Researcher: The target is a JAB domain-containing protein from an archaeon. Its site sets greasy and aromatic side chains among acidic ones, with loop backbone exposed between them. A binder has to cover the greasy parts without leaving the polar groups unsatisfied. What is the evidence here?

Modeller: All of it is computed: the structures and the binding effects below are predictions, and nothing has been measured.

Researcher: These are the starting sequences, the binder being a 76-residue minibinder of three helices.
Target: MNKIKVIFLPINVLETTLGKFKEYGKKCLEVFAIWVGKEKNIDFIIKDVWIPTQYNTILSYYVPDIDVHKINVELNKKNYSAVAQLHTHPENAFHSCIDDNYSILTLSGSFSIVVPDFGKISIRDGLNKMVVYRLINKKWVLQSKIKVNKLFKIIE
Starting binder, the first reference: NKLAEKYKKVYKDKDVKKKKKKLQKEVDELNEIYKKLRKSKDKKEIKKLNKEIEKAEKKINKATKKLDKRALKLLQ

Researcher: Take helices 1 and 2 first, with Ala4→Gly + Leu23→Gln. What happens?

Modeller: Predicted binding is greatly reduced, so the reference stays. In the reference, Ala4 packs against the target's Glu91 and Leu23 against its Tyr62. The variant has no reliable predicted pose, so its new contacts can't be read. One likely factor is that polar Gln23 covers the Tyr62 ring less well than leucine, but the pair can't be separated.

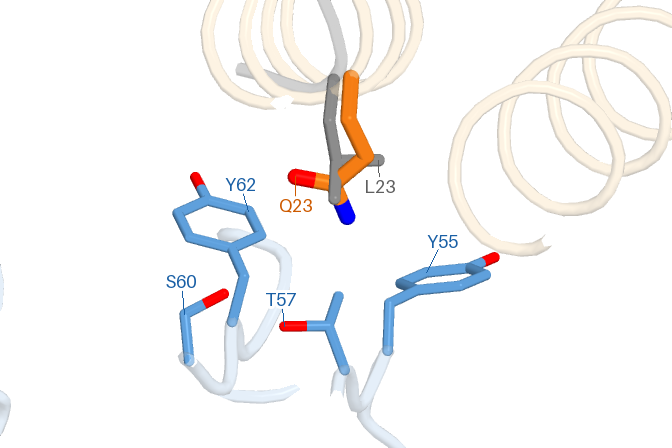
Leu23→Gln, with the old side chain in gray, the new one in orange and the target's Tyr55, Thr57, Ser60 and Tyr62 in blue. Dashes in these pictures mark polar contacts in a single prediction; some don't hold up in repeat predictions, and the text doesn't count them.

Researcher: Next is Val27→Ile + Asn61→Asp, on helices 2 and 3.

Modeller: This variant is predicted to destabilize the complex, and the reference is kept. Val27 sits on the target's Tyr62, while Asn61 only grazes Tyr55. The new pose is again uncertain. A negative charge beside Tyr55 may be unwelcome, though nothing here separates Asp61 from Ile27.

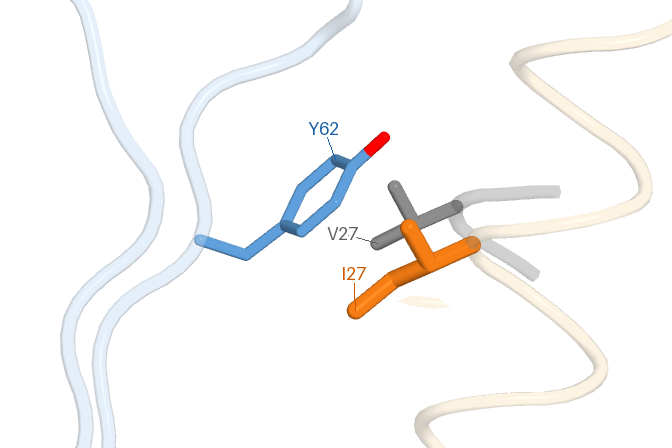
Val27→Ile beside the target's Tyr62.

Researcher: And Arg38→Tyr, alone on helix 2?

Modeller: Predicted binding is essentially unchanged, and the reference stays. Arg38 has no lasting contact with the target, whereas Tyr38 rests on the target's Ile66. The added aromatic contact appears to be worth little here.

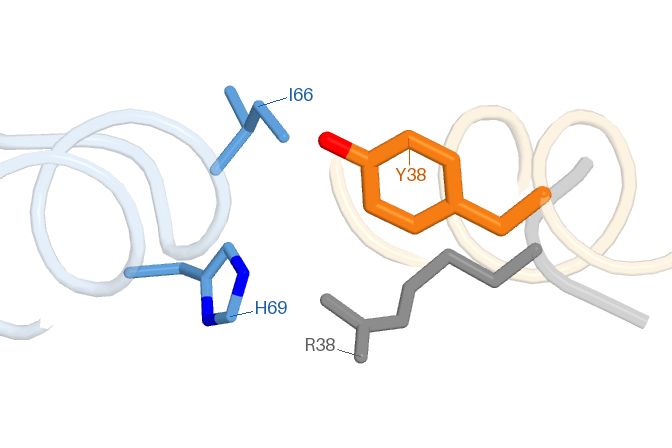
Arg38→Tyr near the target's Ile66 and His69.

Researcher: Leu23→Phe + Glu57→Lys puts a ring at position 23 and reverses a charge on helix 3. How does it fare?

Modeller: Its affinity is expected to be reduced, so the reference holds. Leu23 covers the target's Tyr62, and Glu57 makes slight contact with Tyr55. The variant's pose can't be trusted, and the old contacts don't explain the loss: phenylalanine would ordinarily suit a tyrosine neighbour.

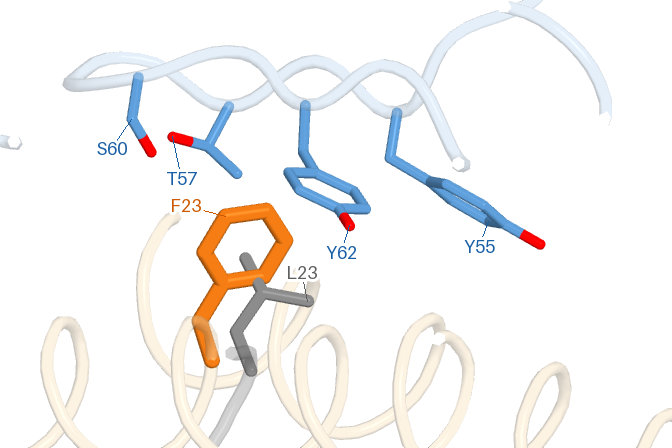
Leu23→Phe with the target's Tyr55, Thr57, Ser60 and Tyr62.

Researcher: What about Ala4→Ile + Val16→Arg?

Modeller: A large drop in predicted binding, and no change of reference. Ala4 lies against the target's Glu91; Val16, on helix 2, lightly touches Leu59. No dependable pose emerges for the variant. Bulky, greasy Ile4 is a doubtful partner for acidic Glu91, but Arg16 could equally be responsible.

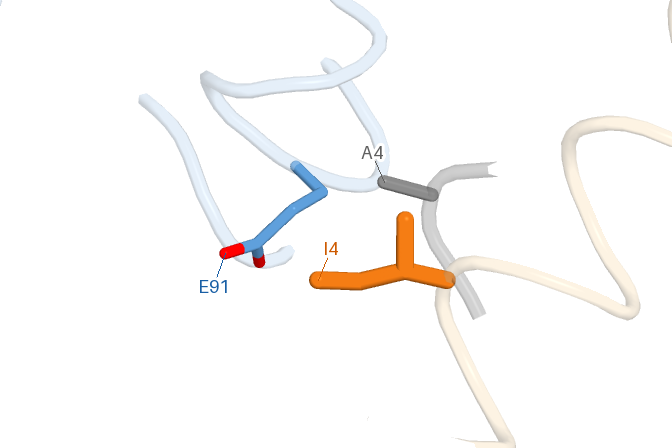
Ala4→Ile beside the target's Glu91.

Researcher: Now helix 3, with Thr64→Val + Asp68→Asn.

Modeller: Predicted binding is improved, and this variant becomes the reference. Val64 keeps Thr64's packing on the target's Thr57. Asn68 keeps the side-chain hydrogen bond to the backbone of Ile58 and the packing on Thr57, though not Asp68's packing on Ile58. Ala71 loses its contact with Leu59. Asparagine may help by keeping the hydrogen bond without a negative charge, but the gain belongs to the pair.

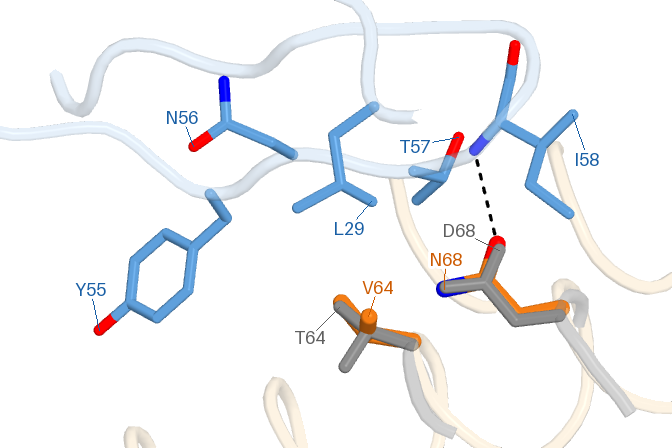
Asp68→Asn and Thr64→Val with the target's Leu29, Tyr55, Asn56, Thr57 and Ile58.

Researcher: On that new reference, Val27→Phe + Tyr34→Glu?

Modeller: The pair is predicted to destabilize the complex strongly, so the reference remains. Phe27 reaches the target's Tyr55 as well as Tyr62, and Glu34 still packs on Ile66, as Tyr34 does. Asn31 gains a hydrogen bond to Tyr62, but Leu23 and Gln24 both lose their packing there. A charged side chain probably suits greasy Ile66 less well than tyrosine, though Phe27 may share the blame.

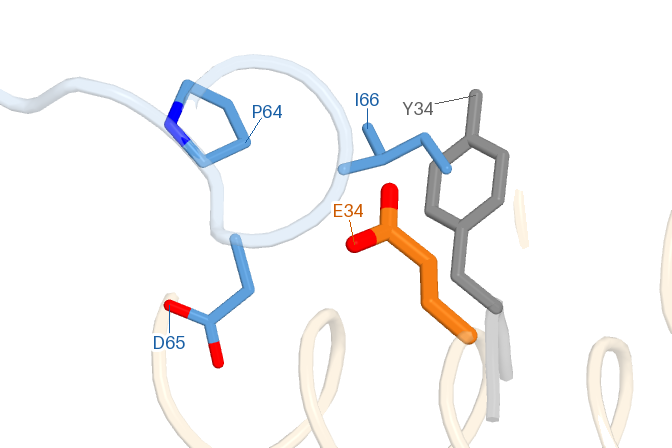
Tyr34→Glu near the target's Pro64, Asp65 and Ile66.

Researcher: Val27→Ile + Ile60→Val moves a methylene from one helix to another, in effect. The outcome?

Modeller: Affinity is expected to be enhanced, and the variant is the new reference. Ile27 packs on both Tyr55 and Tyr62 of the target, where Val27 meets only Tyr62. Val60 keeps Ile60's contact with Tyr55, and Gln24 loses its contact with Tyr62. Ile27's larger greasy surface may contribute, but the two mutations arrive together.

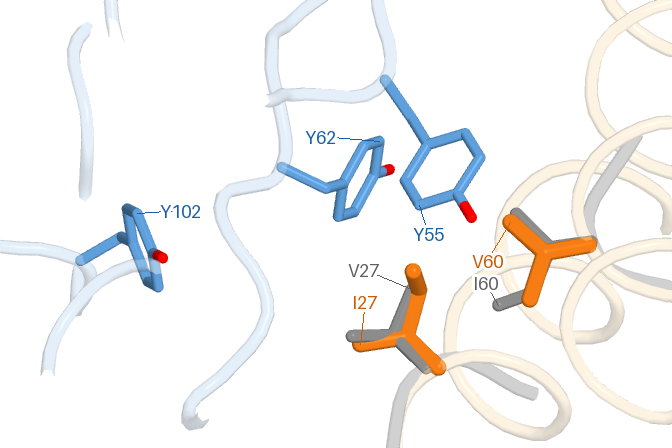
Val27→Ile and Ile60→Val with the target's Tyr55, Tyr62 and Tyr102.

Researcher: Then Ile27→Val alone tests one half of that pair.

Modeller: Predicted binding is reduced, and Ile27 stays in the reference. Val27 holds the target's Tyr62 but loses Tyr55. With Val60 in place, then, isoleucine is the favored residue at position 27, plausibly because it covers more greasy surface.

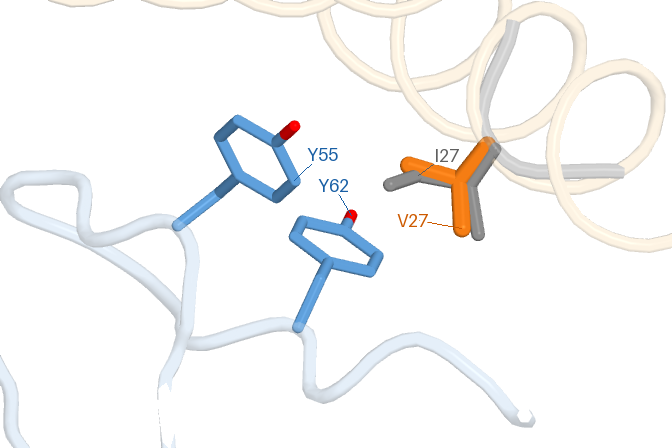
Ile27→Val beside the target's Tyr55 and Tyr62.

Researcher: Tyr11→Ile + Asn68→Trp, on helices 1 and 3?

Modeller: Predicted binding falls heavily; the reference stands. Tyr11 packs on the target's Leu59 and Cys97. The side chain of Asn68 hydrogen-bonds to the backbone of Asn56 and Ile58 and packs on Thr57. The variant's pose is unreliable. Bulky Trp68 is a poor substitute for a compact amide serving two backbone groups, though Ile11 may also do harm.

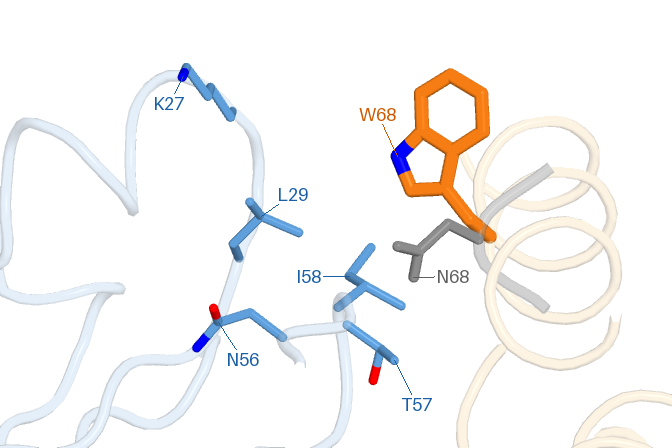
Asn68→Trp with the target's Lys27, Leu29, Asn56, Thr57 and Ile58.

Researcher: Leu30→Arg + Leu67→Tyr brings a positive charge towards an acidic stretch.

Modeller: Even so, the complex is predicted to be strongly destabilized, and the reference is retained. Leu30 packs on the target's Pro64. Arg30 instead forms a salt bridge with Asp67 and a hydrogen bond to Tyr55, but lies near the like-charged Lys70. Tyr67 keeps Leu67's contact with Thr57. Tyr7 gains packing on Leu59, and Tyr34 gains packing and a hydrogen bond at Lys70. Against that, Leu23 loses Tyr62, and Asn31 loses both its packing on Asp65 and its hydrogen bond to that residue's backbone. The new polar contacts seemingly don't repay these losses.

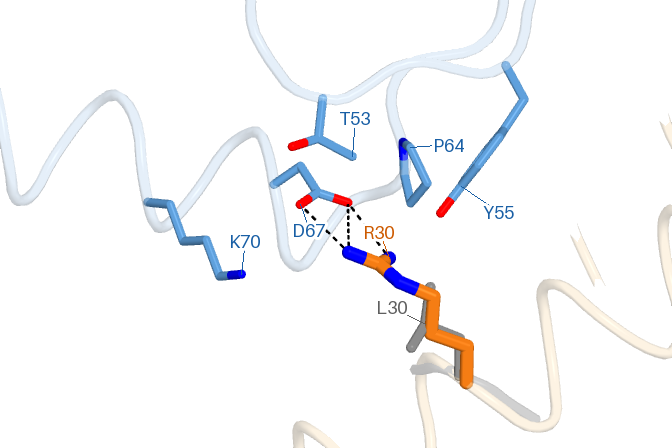
Leu30→Arg, with the old binder laid onto the new pose, near the target's Thr53, Tyr55, Pro64, Asp67 and Lys70.

Researcher: Tyr11→Arg + Asn68→Val?

Modeller: Another large predicted loss of affinity, leaving the reference as it was. Arg11 still packs on the target's Leu59 but no longer on Cys97. Val68 still packs on Thr57, but both hydrogen bonds to the backbone of Asn56 and Ile58 are gone. Valine's side chain can't form them, which probably matters, although Arg11 clouds the comparison.

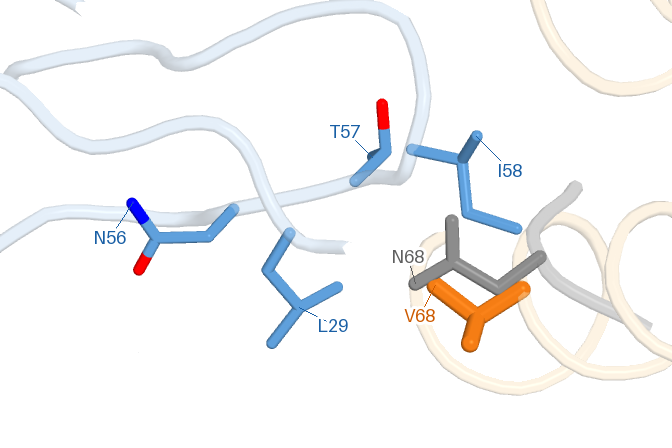
Asn68→Val with the target's Leu29, Asn56, Thr57 and Ile58.

Researcher: Tyr11→Phe, on its own, removes only a hydroxyl.

Modeller: Predicted binding stays about level, and the reference is not replaced. Phe11 makes only marginal contact with the target's Leu59. Val10 loses Leu59, Val64 loses Thr57 and Ala71 loses Ile58, while Tyr7 gains packing on Glu91. The hydroxyl seems to matter little, but the contacts don't show why those losses cost nothing.

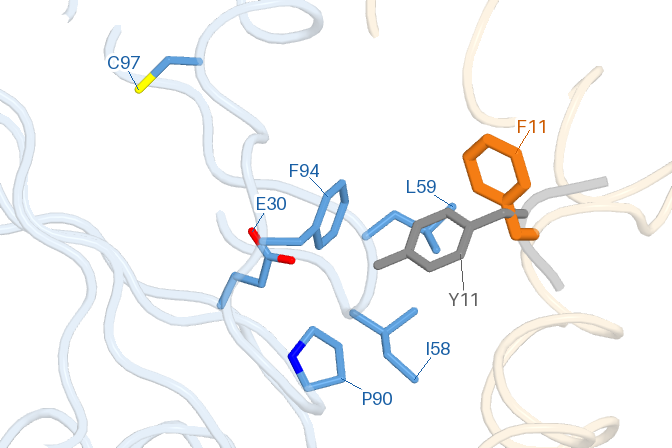
Tyr11→Phe with the target's Glu30, Ile58, Leu59, Pro90, Phe94 and Cys97.

Researcher: Val60→Met, also single?

Modeller: The complex is predicted to be much less stable, so Val60 remains. It packs on the target's Tyr55, and the methionine variant gives no pose worth reading. Methionine is longer and more flexible than valine or isoleucine, which may suit this spot poorly.

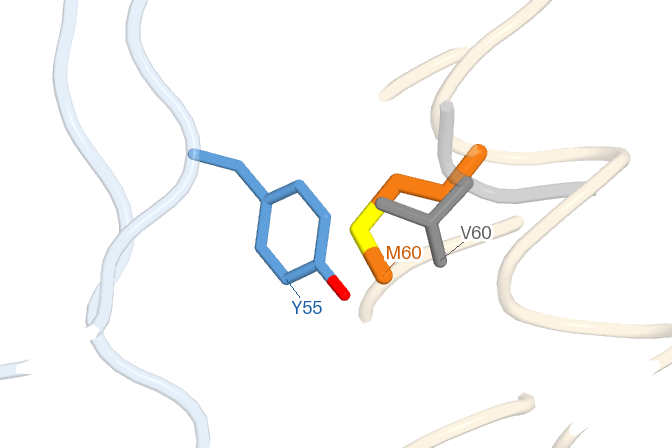
Val60→Met beside the target's Tyr55.

Researcher: Leu23→Ser + Leu30→Phe, both on helix 2?

Modeller: Affinity is expected to be sharply reduced, with no new reference. Leu23 packs on the target's Tyr62 and Leu30 on its Pro64; the variant's own placement is uncertain. Small, polar Ser23 offers Tyr62 little greasy surface, a likely but unisolated cause.

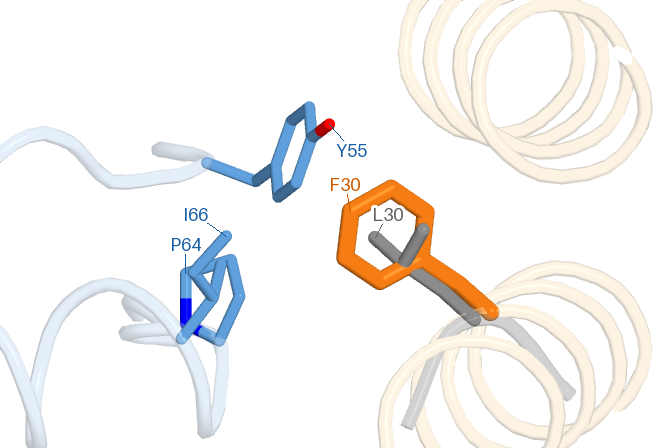
Leu30→Phe near the target's Tyr55, Pro64 and Ile66.

Researcher: Tyr7→Arg, alone on helix 1?

Modeller: Predicted binding is improved, and Arg7 enters the reference. Tyr7 packs on the target's Ile58, Pro90 and Phe94. Arg7 keeps Pro90 and adds a salt bridge with Glu91. Val16 and Lys20 gain packing on Leu59, and Ile53 on Ile66; Leu3 loses Glu91, Val10 loses Leu59 and Ile27 loses Tyr55. Pairing opposite charges at Glu91 is the likeliest reason.

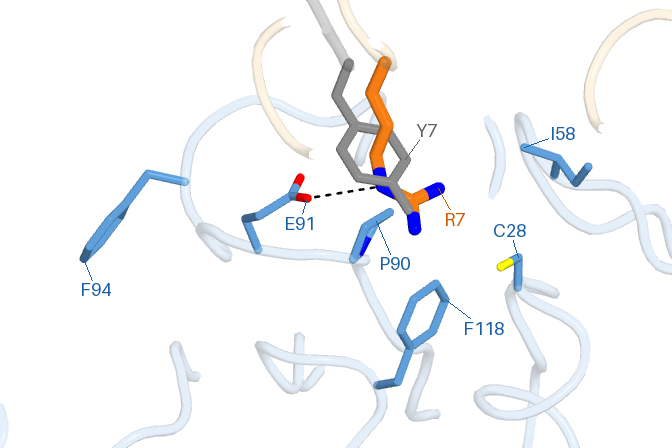
Tyr7→Arg with the target's Cys28, Ile58, Pro90, Glu91, Phe94 and Phe118.

Researcher: And Tyr34→Asn by itself?

Modeller: It is predicted to destabilize the complex severely; the reference keeps Tyr34. That tyrosine packs on the target's Asp65, Ile66 and His69, and Asn34 retains only Ile66. Val16 loses Leu59 and Ile53 loses Ile66, while Glu57 no longer sits near like-charged Asp67. Asparagine is probably too small and polar to replace the aromatic ring.

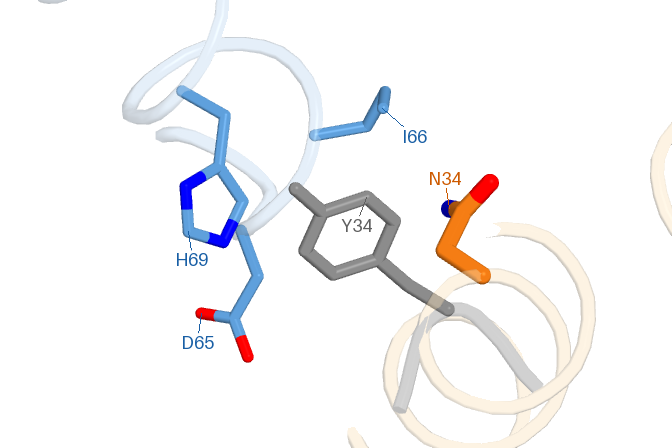
Tyr34→Asn with the target's Asp65, Ile66 and His69.

Researcher: Ala4→Val + Asn68→Leu?

Modeller: Predicted binding is far weaker, and the reference stands. Ala4 packs on the target's Glu91, and Asn68 makes its two hydrogen bonds to the backbone of Asn56 and Ile58. The variant's pose is not dependable. Leucine's side chain can't hydrogen-bond, a plausible cause, with Val4 as a possible partner in the loss.

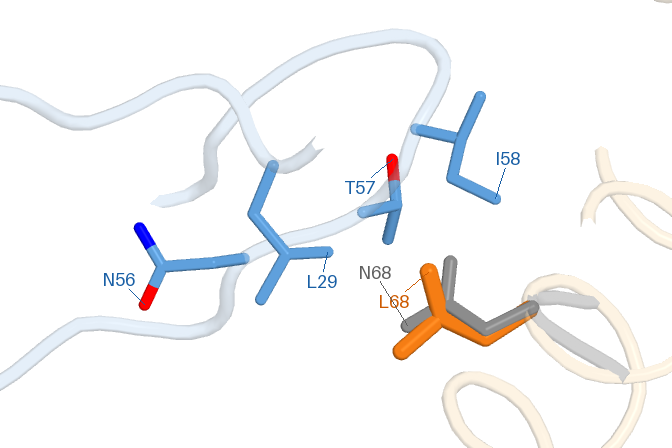
Asn68→Leu, with the variant laid onto the earlier design's pose, near the target's Leu29, Asn56, Thr57 and Ile58.

Researcher: Which design stands at the end?

Modeller: The Tyr7→Arg variant, which also carries Ile27, Val60, Val64 and Asn68. Its predicted binding is far better than the starting design's, and its predicted interface is confident.
Final binder: NKLAEKRKKVYKDKDVKKKKKKLQKEIDELNEIYKKLRKSKDKKEIKKLNKEIEKAEKKVNKAVKKLNKRALKLLQ

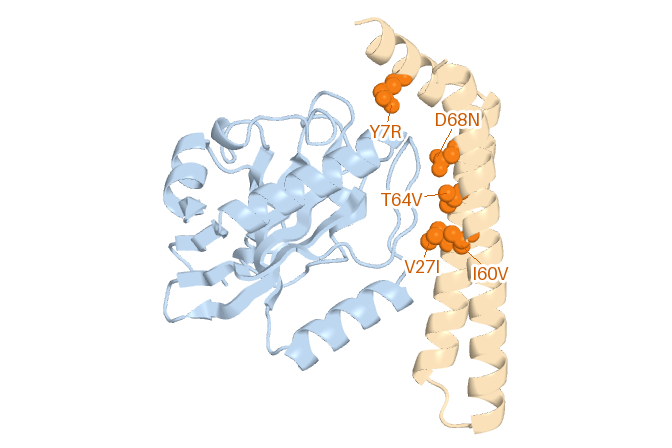
The whole final complex, with the target pale blue, the binder pale orange and the side chains that differ from the start as orange spheres.

Researcher: So what does this target want from a binder?

Modeller: The predictions favor a greasy and aromatic core with a few well-placed polar contacts. On helix 2, they favor isoleucine at 27 over valine, against Tyr62, and tyrosine at 34, against Asp65, Ile66 and His69; asparagine there is costly on its own. Leucines at 23 and 30 cover Tyr62 and Pro64, and every variant that replaces either does worse, though always alongside a second mutation.

On helix 3, valine at 60 suits Tyr55 and methionine does not. Asparagine at 68 reaches the backbone of Asn56 and Ile58; tryptophan, valine and leucine all accompany large predicted losses, but never alone.

On helix 1, arginine at 7 pairs with Glu91. Position 11 accepts tyrosine or phenylalanine, while isoleucine and arginine appear only in poorer pairs. Alanine at 4 is best left alone, with the same caution.

Researcher: And what should be avoided?

Modeller: Trading greasy cover for charge: Arg30 gains a salt bridge, yet its variant is predicted to bind far worse. Extra contact is no guarantee either, as Tyr38 shows. The predictions favor adding charge where an opposite charge waits and the surrounding packing survives, as at position 7.